# Minibinder substitutions against a Clytia hemisphaerica protein

The target was the cnidarian restricted protein of Clytia hemisphaerica.

Target sequence: ILIGDKLGSPTLPAEIPEDEFEMFLRLLKTFEPNLGGSILKRLYIKNNNTIPPVYSLQNITDVQLQDSTTTQKPSYKKWMTQTKQIHNLLHRAATIAREKQLMSDEITEKYLLS

Starting minibinder: SELKRKRALKKLKKAVKRLRKKLKKKGVSEKEIERRIKRIYDIFERLDKKGISIDIEVAFLKDAVEAGDFDAVDQLLNAFALAAQ

Predicted structure:
């Protein structure tokens, strides 16, 4: 549902299977080391209670608590910037995975169409 | 806490009232305004039923609405809807 003028506002996947997430980290470290792909682990936390495990997207409150300081005021603009950065990282990682034939088009589509 | 919850719900009602006013100014139909507001309350009701704290979420929504940042409002609501699932 759009209130703004933009079509297709970016939405991050709520869960990423462990094998896909760890491949994305490895691909970004290998092929895009300057993009800072390690930030993915700030918003996604491994949940071992599923079989296979998944990485689950942290809610806004939990991400703010990770900063662990009371001097930094929460900001929706910072959150939007982080969300766009994560989206771009997932998109880039999925693109590399498809180009290297490490993931099928069916699997990569959920990261490339958002 | 119950006090934090009540404060957050009061802030939510204020943010929704402000959003309604801004959507009217933008020329959005009353039917569409009510549909969007119902979605907002449905999302926060689900978060509340799940015991998820909503104080930061409401603060972000309030700030985005006051700024007239409707793209941010959409992105926030989509994120809240995912958390409410």

All structures were predicted, and computation, not experiment, decided whether a substitution helped, hurt or left binding unchanged.

## Q75M

Gln75, in the binder's fourth helix, lay against the target's Ser9, Pro10, Trp79 and Met80. With methionine there, the candidate ranked far higher and became the best design so far.

Met75 left Ser9, kept the other neighbours and reached the target's Thr83 and Lys84. Trading a polar amide for a nonpolar side chain probably suited this largely hydrophobic patch.

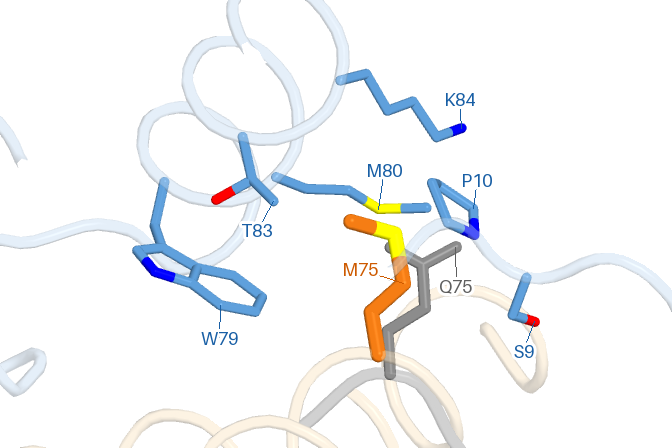
Q75M beside the target's Pro10, Trp79, Met80 and Thr83, with the old side chain gray, the new one orange and target residues blue. In every panel, a dashed line is a polar contact in that particular model; the text goes by what most predictions agree on, which may be fewer bonds.

## R39Y/F60N/D69W

The binder's Arg39, in helix 2, had no lasting contact with the target. Phe60, in helix 3, nestled among the target's Ile60, Gln64, Pro74, Ser75, Tyr76 and Trp79, and the loop residue Asp69 touched and hydrogen-bonded to that same tyrosine. This candidate ranked far lower.

It could not be placed reliably on the target. Losing either the phenyl ring or the hydrogen bond could have been costly, but the substitutions were not separated.

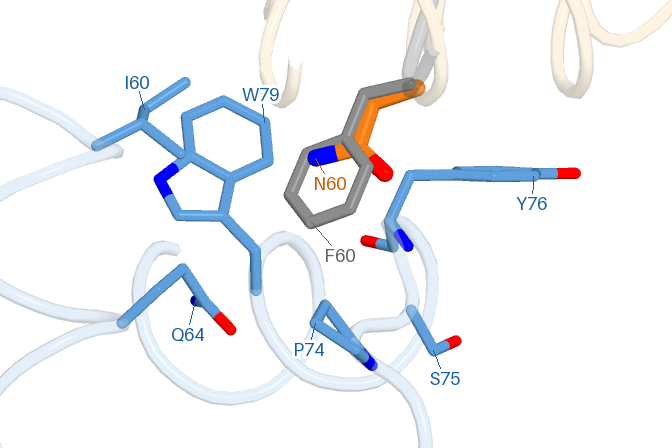
F60N overlaid on the earlier pose, among the target's Ile60, Pro74, Tyr76 and Trp79.

## M75N

The binder's Met75 stretched across the target's Pro10, Trp79, Met80, Thr83 and Lys84. Asparagine sent the ranking far lower, so methionine stayed.

No dependable binding mode emerged. A short, polar amide was presumably a poor cover for this surface, and hard to bury without hydrogen-bonding partners.

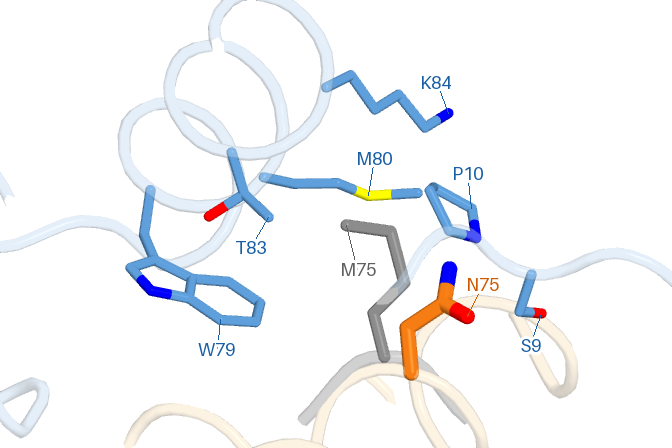
M75N laid onto the earlier pose, near the target's Pro10, Trp79 and Met80.

## L23H

Leu23, in the binder's first helix, touched Ile3 in the target's N-terminal loop. The histidine candidate ranked lower and was dropped.

His23 did not hold on to the target, and the binder's Val73 and Asp74 also lost side-chain contact with Ile3, although Asn78 gained a hydrogen bond to the target's Thr11. The polar ring may have disturbed the hydrophobic seat for Ile3.

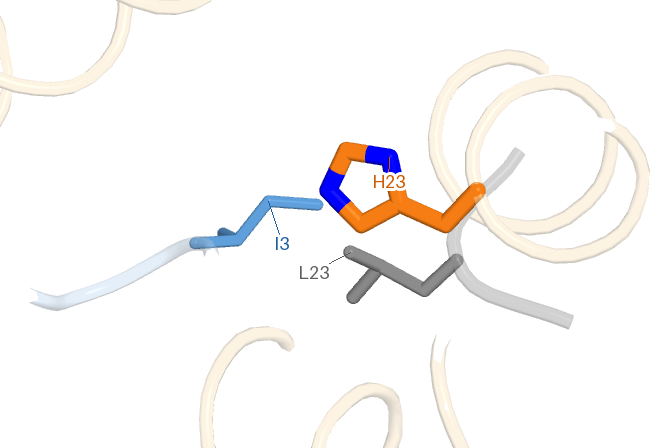
L23H and the target's Ile3.

## A79Y

The binder's Ala79, in helix 4, rested against the target's Trp79. Tyrosine ranked higher, and this candidate took over as the best design so far.

Tyr79 kept the tryptophan contact, reached the target's Thr11, Leu57 and Thr83, and hydrogen-bonded to the backbone of Leu12. Nearby, the binder's Met75 exchanged the target's Pro10 and Trp79 for Ser9. The ring apparently filled space that alanine had left empty, while its hydroxyl found a polar partner.

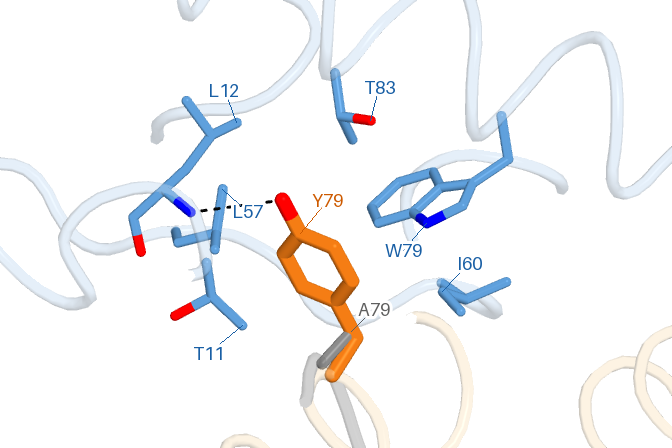
A79Y among the target's Thr11, Leu12, Leu57, Trp79 and Thr83.

## A64I

Ala64, in the binder's third helix, sat against the target's Tyr76. A far lower ranking followed its replacement by isoleucine, and alanine was retained.

The modelled placement of the binder became uncertain. A branched side chain probably needed more room than the tyrosine ring allowed.

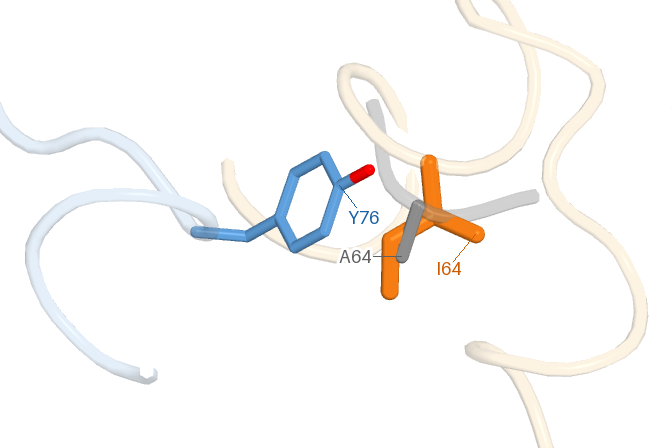
A64I next to the target's Tyr76.

## D69M/D74E/Y79N

The binder's Asp69 hydrogen-bonded to the target's Tyr76. In helix 4, Asp74 touched the target's Leu2 and Ile3 and bonded to the backbone of Ile3 and Gly4, while Tyr79 lay among the target's Thr11, Leu12, Leu57, Trp79 and Thr83. Together the substitutions ranked far lower, and none was kept.

The prediction settled on no trustworthy complex. Methionine lacked the carboxylate, glutamate moved one farther out and asparagine gave up the ring, so any of them could have contributed.

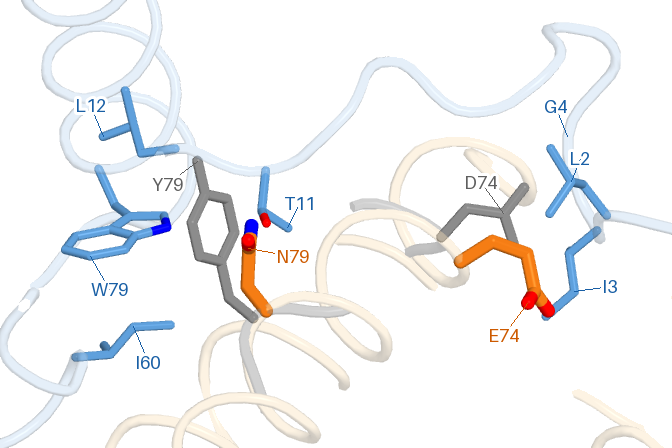
Y79N and D74E superimposed on the earlier pose, with the target's Ile3, Gly4, Leu12 and Trp79.

## I56L/E57F/F70L

In the binder's third helix, Ile56 contacted the target's Thr61 and Gln64, and Glu57 hydrogen-bonded to both the side chain and backbone of Thr61. Phe70, in helix 4, touched the target's Ile3. The combination ranked far lower and was set aside.

Its position on the target was left in doubt. Phenylalanine could not make the glutamate's hydrogen bonds, a plausible cost, but the leucines might also have fitted poorly.

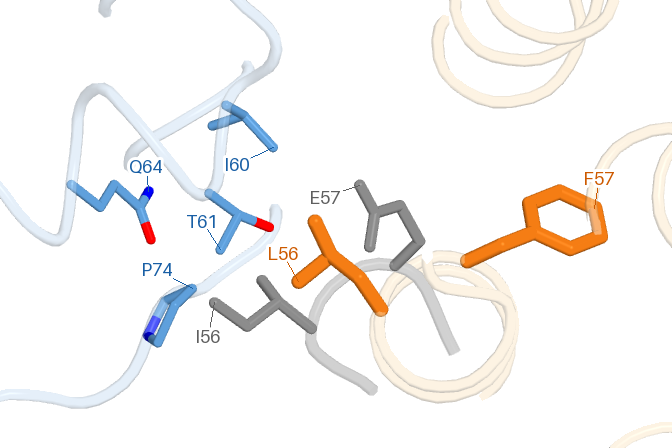
I56L and E57F near the target's Ile60, Thr61, Gln64 and Pro74.

## A64F

This candidate put phenylalanine in place of the binder's Ala64, whose methyl group met the target's Tyr76. It ranked far lower than the best design so far.

As with isoleucine, no convincing complex was predicted. The similar results for a branched and an aromatic residue suggested that bulk was the problem.

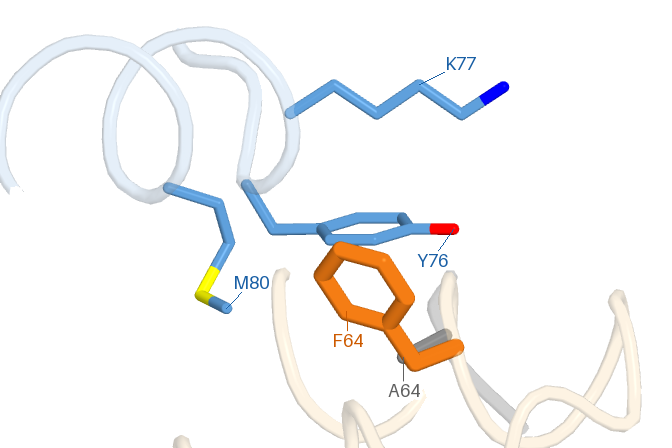
A64F overlaid on the earlier pose, beside the target's Tyr76, Lys77 and Met80.

## D71E

Asp71, early in the binder's fourth helix, lay against the target's Lys6. Lengthening it to glutamate left the ranking about level, and aspartate remained.

Glu71 formed a salt bridge with the target's Lys84 instead, while the binder's Leu19, Met75 and Leu76 lost contact with the target's Ile3, Ser9 and Tyr76, respectively. The ion pair may have offset those losses, or simply been worth little in competition with water.

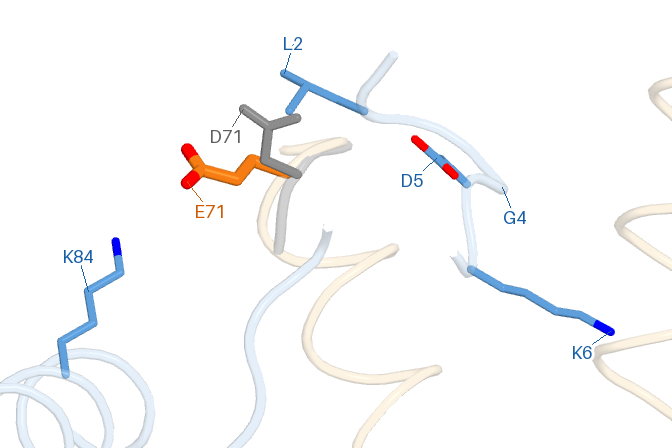
D71E with the target's Asp5, Lys6 and Lys84.

## D69Y

Asp69, in the loop between the binder's third and fourth helices, touched the target's Tyr76 and shared a hydrogen bond with it. The tyrosine candidate ranked far lower and went no further.

No reliable arrangement of the two proteins was found. Unlike the earlier changes at this position, this one stood alone and showed that the site itself was sensitive. A compact carboxylate likely suited the hydrogen bond, and perhaps the loop's shape, better than a large side chain.

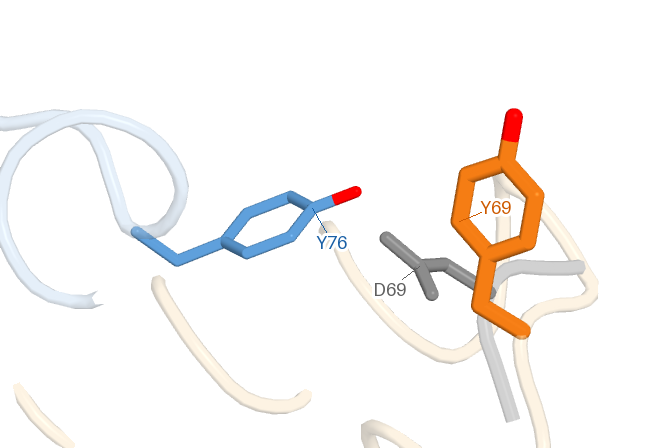
D69Y placed on the earlier pose, next to the target's Tyr76.

## L19M/E32Y/I56E

The binder's Leu19, in helix 1, touched the target's Ile3. Glu32, in helix 2, only grazed the target's Ile1, and Ile56 leaned on its Thr61 and Gln64. This set ranked lower, leaving the best design so far unchanged.

Neither Met19 nor Tyr32 kept a consistent contact. Glu56 retained the isoleucine's neighbours, but the binder's Ser53 and Glu57 each lost a hydrogen bond to the target's Thr61. Looser packing at Ile3 or the added charge at position 56 could have been responsible.

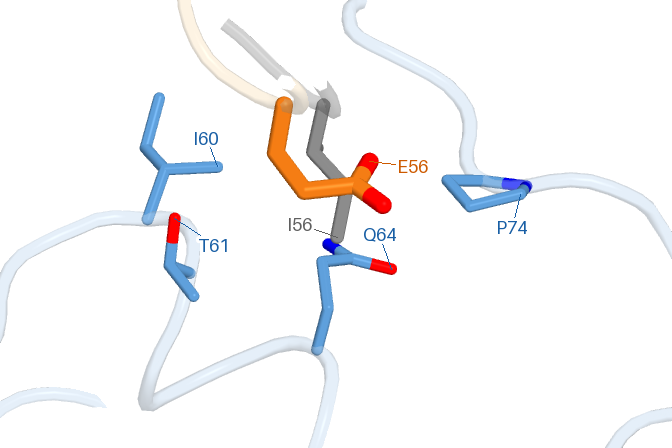
I56E beside the target's Ile60, Thr61, Gln64 and Pro74.

## M75V

With Tyr79 nearby in the binder, Met75 contacted the target's Ser9 and Met80. Valine ranked about the same, and methionine was carried forward.

Val75 touched only the target's Met80. Since valine was tolerated here and the similarly short asparagine had not been, nonpolar character seemed to matter more than reach, although asparagine was tried before Tyr79 was present.

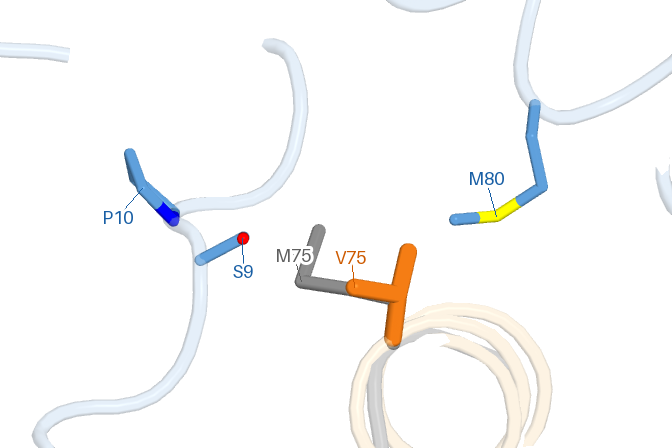
M75V near the target's Ser9, Pro10 and Met80.

## I56Q/F60M/F70L

The binder's Ile56 met the target's Thr61 and Gln64, Phe60 occupied the site between the target's Ile60, Tyr76 and Trp79, and Phe70 covered the target's Ile3. The candidate ranked far lower and was discarded.

The binder shifted on the target. Gln56 traded the target's Gln64 for Pro74, Met60 lost the target's Gln64 and Trp79, and Leu70 fell away from Ile3. Removing both aromatic rings may have loosened separate parts of the interface, though no single substitution could be blamed.

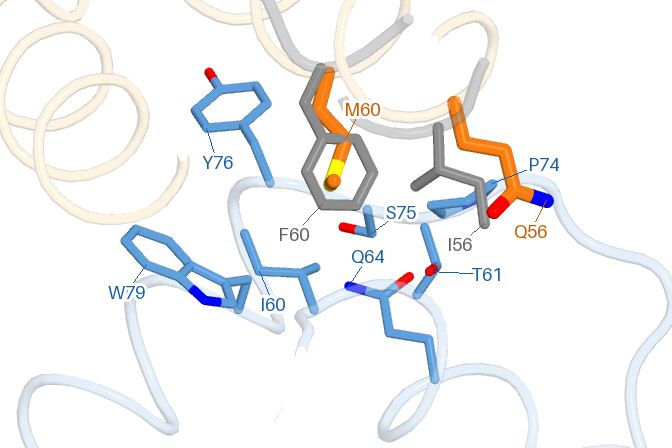
F60M and I56Q among the target's Ile60, Thr61, Gln64, Pro74, Tyr76 and Trp79.

## E57K

The binder's Glu57 hydrogen-bonded to the side chain and backbone of the target's Thr61. Reversing its charge with lysine ranked far lower, so glutamate stayed.

Lys57 bonded only to the threonine's side chain. Its neighbours also rearranged, with the binder's Ile56 losing the target's Gln64 and Phe60 losing the target's Ile60. Lysine donates hydrogen bonds where glutamate accepts them, which may have unsettled helix 3, but the contacts only partly explained so large a drop.

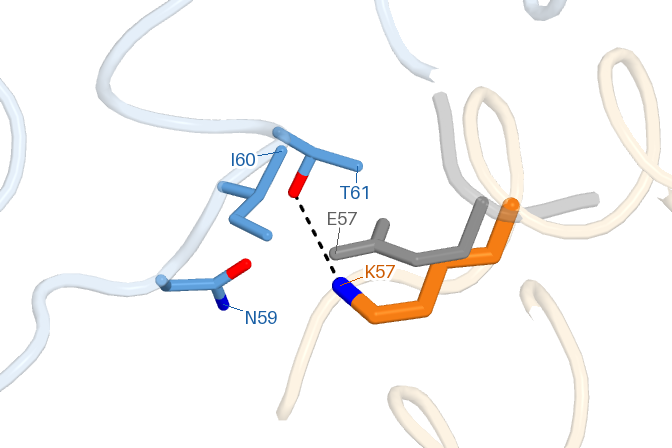
E57K with the target's Asn59, Ile60 and Thr61.

## D63Q/F70Y/F80L

Asp63, in the binder's third helix, touched the target's Tyr76. In helix 4, Phe70 contacted the target's Ile3 and Phe80 its Ile60. This candidate ranked higher, and all its substitutions were kept.

Gln63 stayed against the target's Tyr76 and added hydrogen bonds to the backbone of that residue and Pro74. Tyr70 covered the target's Ile1 as well as Ile3, whereas Leu80 only brushed Ile60. The binder's Met75 regained the target's Pro10, Thr83 and Lys84, while Ser53 and Glu57 each lost a hydrogen bond to Thr61. Glutamine's longer amide, able to both donate and accept, and the wider aromatic contact were plausible gains, but neither was tested alone.

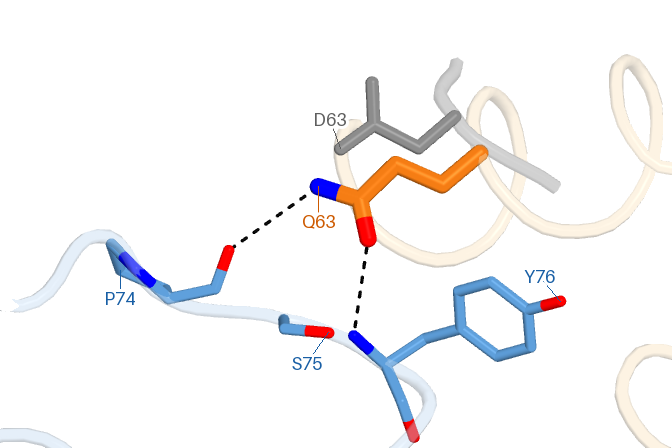
D63Q beside the target's Pro74, Ser75 and Tyr76.

## The resulting design

The best design overall carried D63Q/F70Y/Q75M/A79Y/F80L. It ranked far higher than the starting minibinder, and its interface was predicted with confidence.

Final sequence: SELKRKRALKKLKKAVKRLRKKLKKKGVSEKEIERRIKRIYDIFERLDKKGISIDIEVAFLKQAVEAGDYDAVDMLLNYLALAAQ

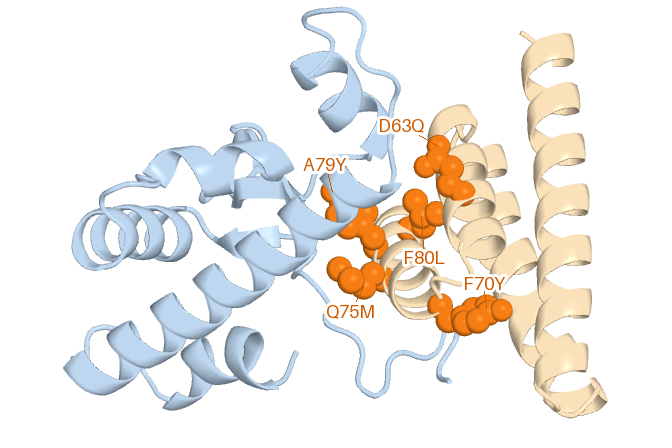
The final complex, with the target pale blue, the binder pale orange and side chains that differ from the start as orange spheres.

## What the predictions favored

The predictions favored nonpolar cover for the target's Trp79 and Met80. Binder position 75 did best with methionine or valine rather than an amide, and position 79 preferred tyrosine to alanine. In the final model, that tyrosine touched the target's Leu12, Leu57, Ile60 and Trp79, with its hydrogen bond now going to the backbone of Gln58.

Around the target's Tyr76, the favored binder residues were a small Ala64 and a hydrogen-bonding Asp69, with Phe60 and Gln63 supported by their contacts and by combined substitutions. The target's Thr61 was best matched by the binder's Glu57, with Ile56 alongside. The target's N-terminal loop sat best with the binder's Leu23 and an aromatic residue at position 70 against Ile3, and Asp74 bonded to its backbone, though only Leu23 was tested alone.

The changes to avoid were bulk at binder positions 64 and 69, polar residues at 23 and 75, and lysine at 57. An extra salt bridge from position 71 brought no predicted gain in binding.